Side-chain changes in an antibody Fv directed at a DUF7660 family protein

The site on this DUF7660 family protein from Pseudomonadota mixes hydrophobic side chains with charged ones, across an N-terminal loop and nearby helices. An antibody must cover the nonpolar surface without leaving buried polar groups unpaired. All structures and binding outcomes here were computed, and none was measured.

Target sequence: MNKVNFEESIKHIESRDDFVGFVRALKNDLLLDPESWENPTLEEFLEALSSWTEDMDGYYKNNNLPMPTDIPWSRFAEILLASKYYE

Starting Fv: VH: QVQLQHSGGGLEQPGGSLRISCAASGFSSSGGLTSWVRQAPGKGLQWVSTIDGGGVSRHYADSVRGRFTVSRDTSKNMVYLQMNSLRVEDTALYYCVKETTDFDFWGQGTLVTVSS VL: DIQMTQSPATLSVSPGETVTLSCRASQSIFPLNAWYRHKAGQAPMILVSGGSNLDSGAPARFSGSGYGTEFTLTITSLQSEDFAVYYCLQWYSDPDTFGQGTKVEVK

Predicted complex (target, then binder):
Amino acid sequence: MNKVNFEESIKHIESRDDFVGFVRALKNDLLLDPESWENPTLEEFLEALSSWTEDMDGYYKNNNLPMPTDIPWSRFAEILLASKYYE
Amino acid sequence: QVQLQHSGGGLEQPGGSLRISCAASGFSSSGGLTSWVRQAPGKGLQWVSTIDGGGVSRHYADSVRGRFTVSRDTSKNMVYLQMNSLRVEDTALYYCVKETTDFDFWGQGTLVTVSS
Amino acid sequence: DIQMTQSPATLSVSPGETVTLSCRASQSIFPLNAWYRHKAGQAPMILVSGGSNLDSGAPARFSGSGYGTEFTLTITSLQSEDFAVYYCLQWYSDPDTFGQGTKVEVK
């Protein structure tokens, strides 16, 4: 019951409630499969969050995407998902 | 071979207590969630409680909160549901459910009957 | 609590038919749902979670879709084991809640 396609689900995030749901799914993913997380501890996750947010312009540049000028709920979700893996 | 083996269950009076248990074997991961889901006669499925792999995070349906306690013994791969202050409406087939990112796996269930 | 309302309550169909089951949440649940098949005398089996993610143990004839409040399960070419009760579940917020079930029975 806890399986979510995170990359696909971000496309549907429009509201605060959608973001709440996304974060709950992400927490469950950590509980169910911590071995898939590069950053499973709070310290590692916060470091990845900080580092990705600093470096994310490279991601948009490399994918020919417009640089973000705002932080909609979906952007916040993208940052959190990247923090699972970044480093 | 992945298995969930139920034990406990039976008949009890209102106000009484029972402990039901679920033994997991054949699972290779230490992560995951274990839940209790029940089905009263002629009714649908109802979630009861969830416990994480470490036994730290425990959740309950409002209808059982304060009366039921979920716990685990990780050395034996056991999950328990202690049911106190039983009510007639707690009569149900109780399933234990092991959840992973790939699927959830259900035991066969154990019957709890509460009647005077 | 989030209420999950399934429709129809009962569906009478023949083997080999394609059917679609519906589930409506009382509030938006993102895609945090799941679908289960419950055959008499057996434990429930998960089919789909997170809107459209087919469980690795579920037959390929099952597919799910939905976002927000409306969710569907489609079964193509019904097999004998598909005559069962189907439940939808939300896991967006505590308590997790099931719909009342849809019974799929042979016509």

Antibody residues are marked HC (heavy chain) or LC (light chain) and numbered sequentially along each chain. Each mutant was compared with the parent sequence, meaning the best design up to that point.

1. HC E99H was combined with LC W91Y. HC E99, in CDR-H3, lay against target M1, while LC W91, in CDR-L3, hydrogen-bonded to the M1 backbone and contacted target M1, N2, V4 and A25. According to the structural model, the pair decreased binding. Both new residues touched only M1, which lost contact with LC A34 and L89. The smaller ring probably filled the space less well, although the histidine may have contributed.

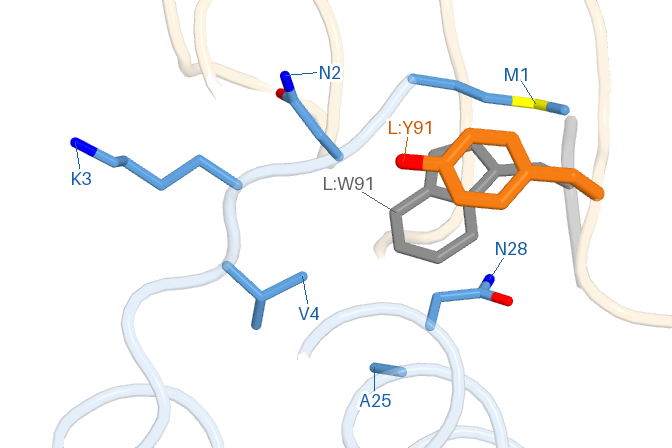
LC W91Y near target M1, N2, V4 and A25, with the old side chain gray, the new one orange and target residues blue. Here and below, any dashes link polar atoms that lie close in one sampled model; the text counts only contacts that most of the models share.

2. HC S35D/E99L replaced a CDR-H1 serine that grazed target M1 and the glutamate resting against it. The predicted outcome was no real change in binding, and the parent sequence was kept. HC D35 made no stable target contact, while HC L99 still met M1, suggesting that an aliphatic side chain could substitute here.

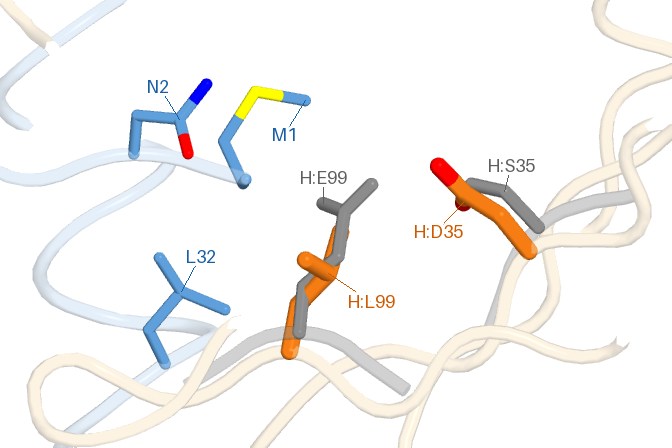
HC S35D/E99L with target M1, N2 and L32.

3. LC N53V/W91Y changed a CDR-L2 asparagine lying against target K3 and the tryptophan spanning target M1, N2, V4 and A25. The combination seemed unfavorable to modelled binding. LC V53 touched K3 and V4. LC Y91 kept the M1 hydrogen bond and the M1 and N2 contacts but missed V4 and A25, again suggesting that tyrosine had too little reach.

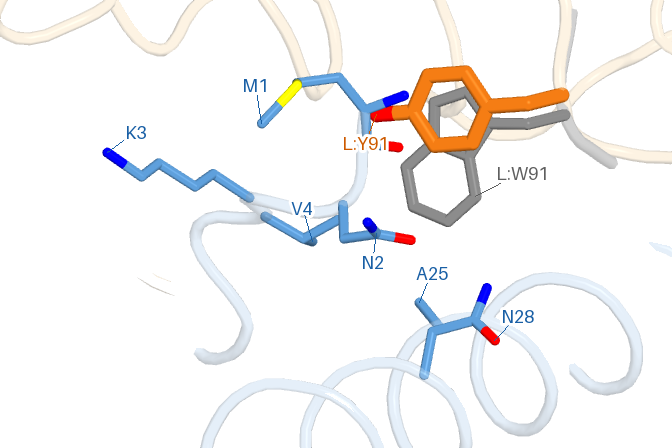
LC W91Y with target M1, N2, V4 and A25.

4. HC S35N was paired with LC F30K. The serine only brushed target M1, whereas the CDR-L1 phenylalanine sat among target S9, I13, D18, G21 and F22. For this binder, the changes were predicted to hinder binding severely. No reliable bound arrangement emerged. Placing a charge beside I13 and F22 was a plausible cause, despite the nearby D18.

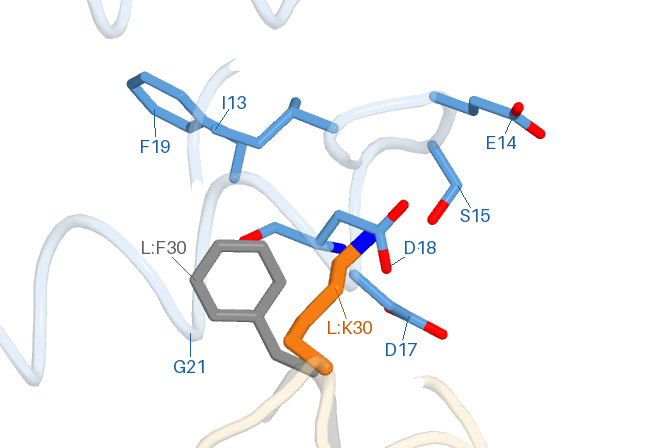
LC F30K laid onto the parent sequence's pose, near target I13, D17, D18 and G21.

5. LC P31T/L32E altered a CDR-L1 proline with no persistent target contact and a leucine that covered target G21. Relative to the parent sequence, computed binding deteriorated sharply. The complex could not be modelled with confidence. Glycine exposes the helix surface but offers no side chain to pair with a carboxylate, so the glutamate may have been costly. Losing the proline could also have mattered.

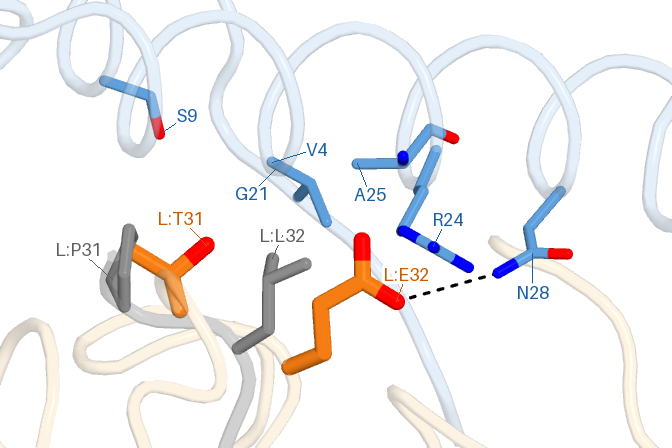
LC P31T/L32E with target V4, S9, G21 and A25.

6. HC G32I accompanied LC N33I. The CDR-H1 glycine shared a backbone hydrogen bond with target L31, and the asparagine grazed target M1. This mutant was expected to bind less tightly than the parent sequence. HC I32 lacked that bond and only brushed target L32, and LC I33 made no lasting contact. LC P31 gained target V4 and G21, while LC F30 traded target I13, D18 and G21 for H12. Displacement of the phenylalanine may explain the loss.

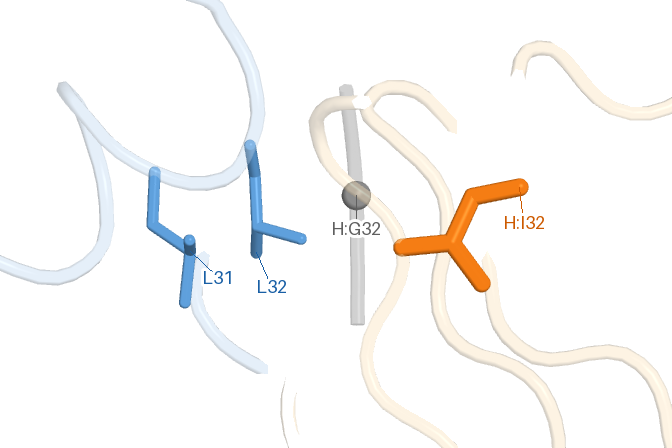
HC G32I beside target L31 and L32.

7. LC Y92Q/D96M changed CDR-L3. The tyrosine hydrogen-bonded to the target D17 backbone, covered target G21 and bonded through its own backbone to target R24, while the aspartate skimmed target M1. The model indicated decreased binding. LC Q92 retained only the D17 bond. New contacts from LC M96 to M1 and LC S28 to target D18 apparently did not make up for the lost ring.

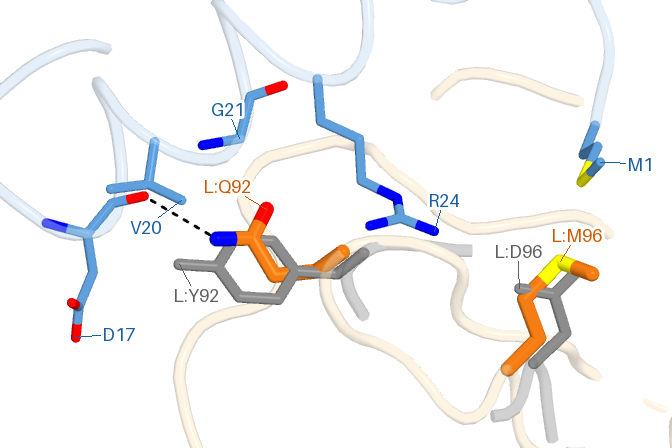
LC Y92Q/D96M with target M1, D17, G21 and R24.

8. HC T101A was combined with LC D96P. The CDR-H3 threonine rested on target L32 and D33, and the aspartate had marginal contact with target M1. The outcome was a predicted gain in binding, and this mutant became the parent sequence. HC A101 kept D33 and formed a backbone hydrogen bond with L32, although HC L33 lost target L31. LC P96 had no regular contact. Alanine may have allowed a closer backbone approach, or proline may have stiffened CDR-L3.

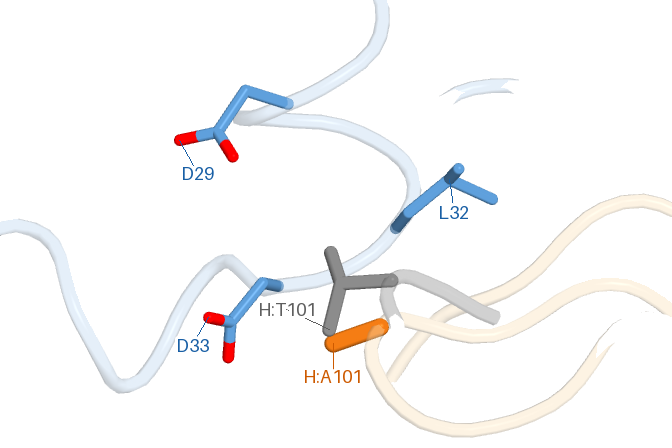
HC T101A with target D29, L32 and D33.

9. HC A101P was paired with LC W91Y. The alanine held the backbone bond to target L32 and touched D33, and the tryptophan's contacts now extended to target N28. The pair appeared unfavorable to computed binding. HC P101 touched L32 and D33 and bonded to target K3 instead, while HC G32 bonded to L32. LC Y91 touched only target M1 and N2, and LC S49 and N53 lost their bonds to the K3 backbone. The reduced ring was again a likely contributor.

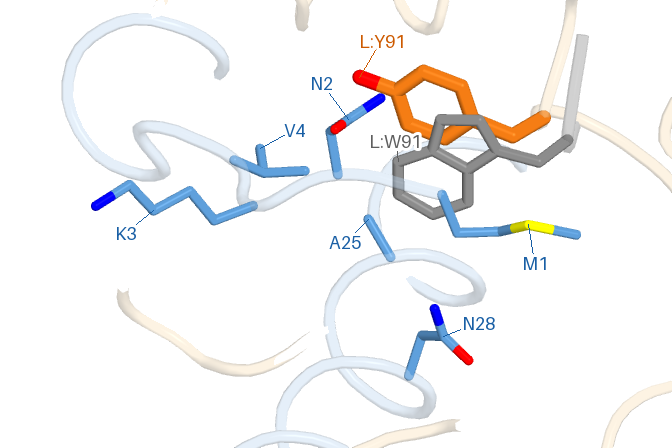
LC W91Y with target M1, N2, K3, V4, A25 and N28.

10. HC E99V was combined with LC F30M. The glutamate now hydrogen-bonded to the target M1 backbone as well as touching M1, and the phenylalanine contacted target S9, I13, D18, G21 and F22. These changes greatly hindered binding in the model. HC V99 touched target M1 and L32 without the bond, and LC M30 lost S9 and I13. New HC contacts with target N2 and L31 did not compensate. Hydrophobicity alone may not replace a broad, flat ring.

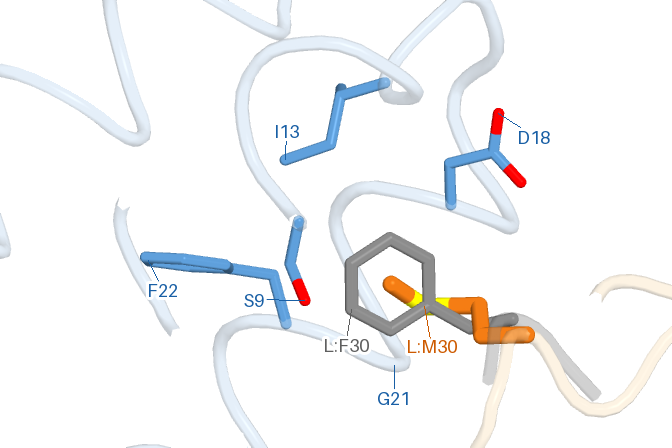
LC F30M with target S9, I13, D18, G21 and F22.

11. HC F103I accompanied LC N53V. The CDR-H3 phenylalanine had no sustained target contact, and the asparagine hydrogen-bonded to the target K3 backbone. Predicted binding improved, and both changes entered the parent sequence. LC V53 lay against target K3 and V4, while HC I103 remained out of contact. At target L31, HC L33 regained contact and HC G32 lost its bond. Valine plausibly suited the nonpolar stem of K3 and the adjacent V4, though an indirect effect of the isoleucine could not be excluded.

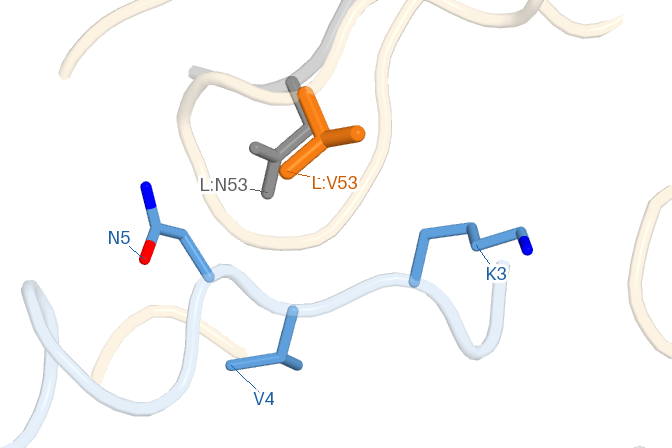
LC N53V with target K3, V4 and N5.

12. LC F30L/G50E replaced the phenylalanine beside target I13, G21 and F22 and a CDR-L2 glycine that shared a backbone hydrogen bond with target K3. The mutant was predicted to bind far less tightly than the parent sequence. Its placement on the target was uncertain. Leucine may have underfilled the ring's site, and glutamate may have crowded the paired backbones.

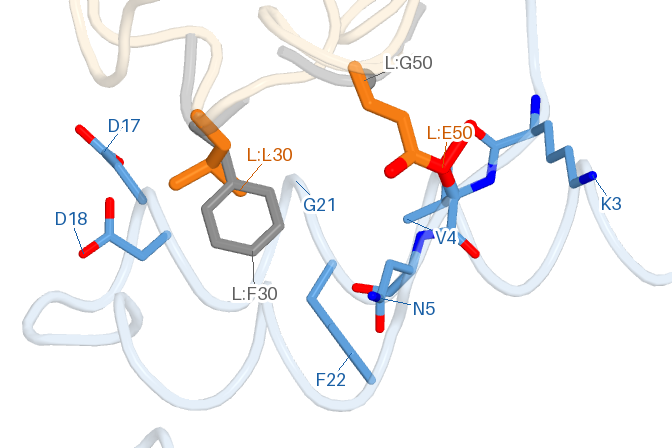
LC F30L/G50E with target K3, V4, D18, G21 and F22.

13. HC G32D was paired with LC P31V. The glycine now only grazed target L32, and the proline grazed target S9. According to the model, binding increased, and the mutant became the parent sequence. HC D32 lightly touched target L31 and L32, and LC V31 brushed target V4, S9 and H12. HC E99 gained a hydrogen bond to target N2 and LC F30 reached H12, while LC L32 lost target A25. The benefit may thus have come from other residues settling into place.

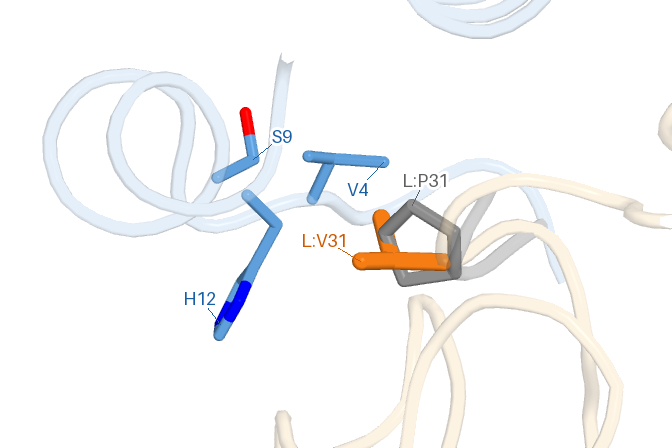
LC P31V with target V4, S9 and H12.

14. HC S30A/D102E changed a CDR-H1 serine at the edge of target P34 and E35 and a CDR-H3 aspartate that skimmed target K3. The computed outcome was essentially unchanged binding, so neither change was kept. HC A30 sat more firmly against P34 and E35, HC E102 still only skimmed K3, and LC L32 regained target A25. These peripheral positions seemed to tolerate conservative changes.

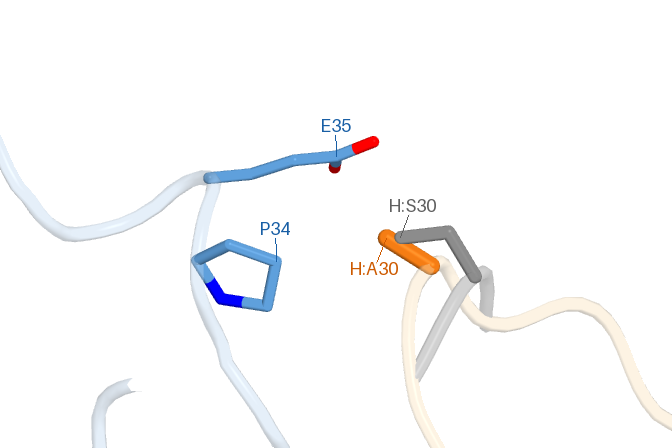
HC S30A beside target P34 and E35.

15. LC F30Q/W91I removed the ring contacting target S9, H12, I13, D18, G21 and F22 and the ring spanning target M1, N2, V4 and A25. The pair proved highly unfavorable to predicted binding. No dependable model of the complex resulted. Probably neither replacement could supply the broad aromatic surface that was lost.

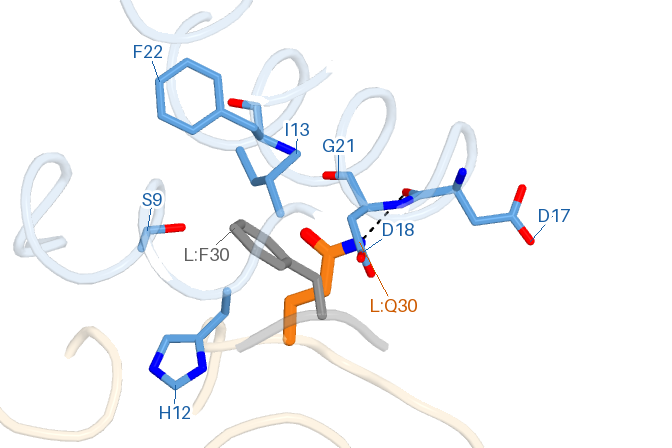
LC F30Q with target S9, H12, I13, D18, G21 and F22.

16. HC E99W was combined with LC S49Y. The glutamate hydrogen-bonded to target N2 and the M1 backbone, the framework serine bonded to the target K3 backbone, and both touched M1. For this binder, the changes were expected to hinder binding strongly. HC W99 touched only M1 and LC Y49 only K3, with those bonds gone. LC I46 lost M1, and LC V53 lost target N5. The bulky rings probably crowded the target's N-terminus.

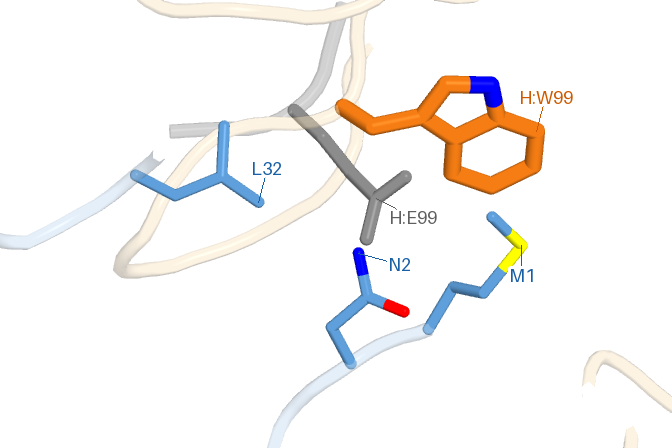
HC E99W with target M1, N2 and L32.

The best design was mutant 13, which carried HC G32D/T101A/F103I and LC P31V/N53V/D96P. Its interface was modelled with confidence, and its predicted binding far exceeded that of the starting Fv.

Final sequence: VH: QVQLQHSGGGLEQPGGSLRISCAASGFSSSGDLTSWVRQAPGKGLQWVSTIDGGGVSRHYADSVRGRFTVSRDTSKNMVYLQMNSLRVEDTALYYCVKETADIDFWGQGTLVTVSS VL: DIQMTQSPATLSVSPGETVTLSCRASQSIFVLNAWYRHKAGQAPMILVSGGSVLDSGAPARFSGSGYGTEFTLTITSLQSEDFAVYYCLQWYSDPPTFGQGTKVEVK

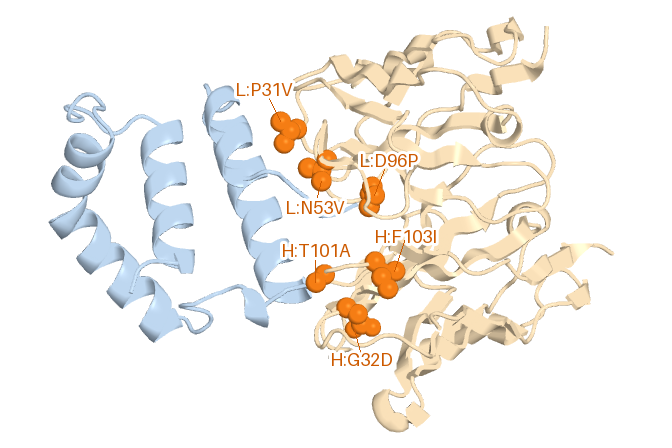
The final complex, with the target pale blue, the Fv pale orange and side chains that differ from the start as orange spheres.

Because changes were always paired, preferences at single positions remain inferences. The predictions favor enclosing target M1 with LC A34, I46, L89 and W91, with hydrogen bonds to its backbone from LC W91 and HC E99 and D104. They favor small residues at LC S49 and G50 along the target K3 backbone, and valine at LC 53 over K3, V4 and N5. On the helices, they favor phenylalanine at LC 30 against target I13, G21 and F22, with LC L32 and Y92 also covering G21. Near target L31 to D33, they favor leucine at HC 33 and alanine at HC 101. The changes they suggest avoiding are replacement of the rings at LC F30, W91 and Y92, added charge over target G21, and added bulk around target M1 and K3.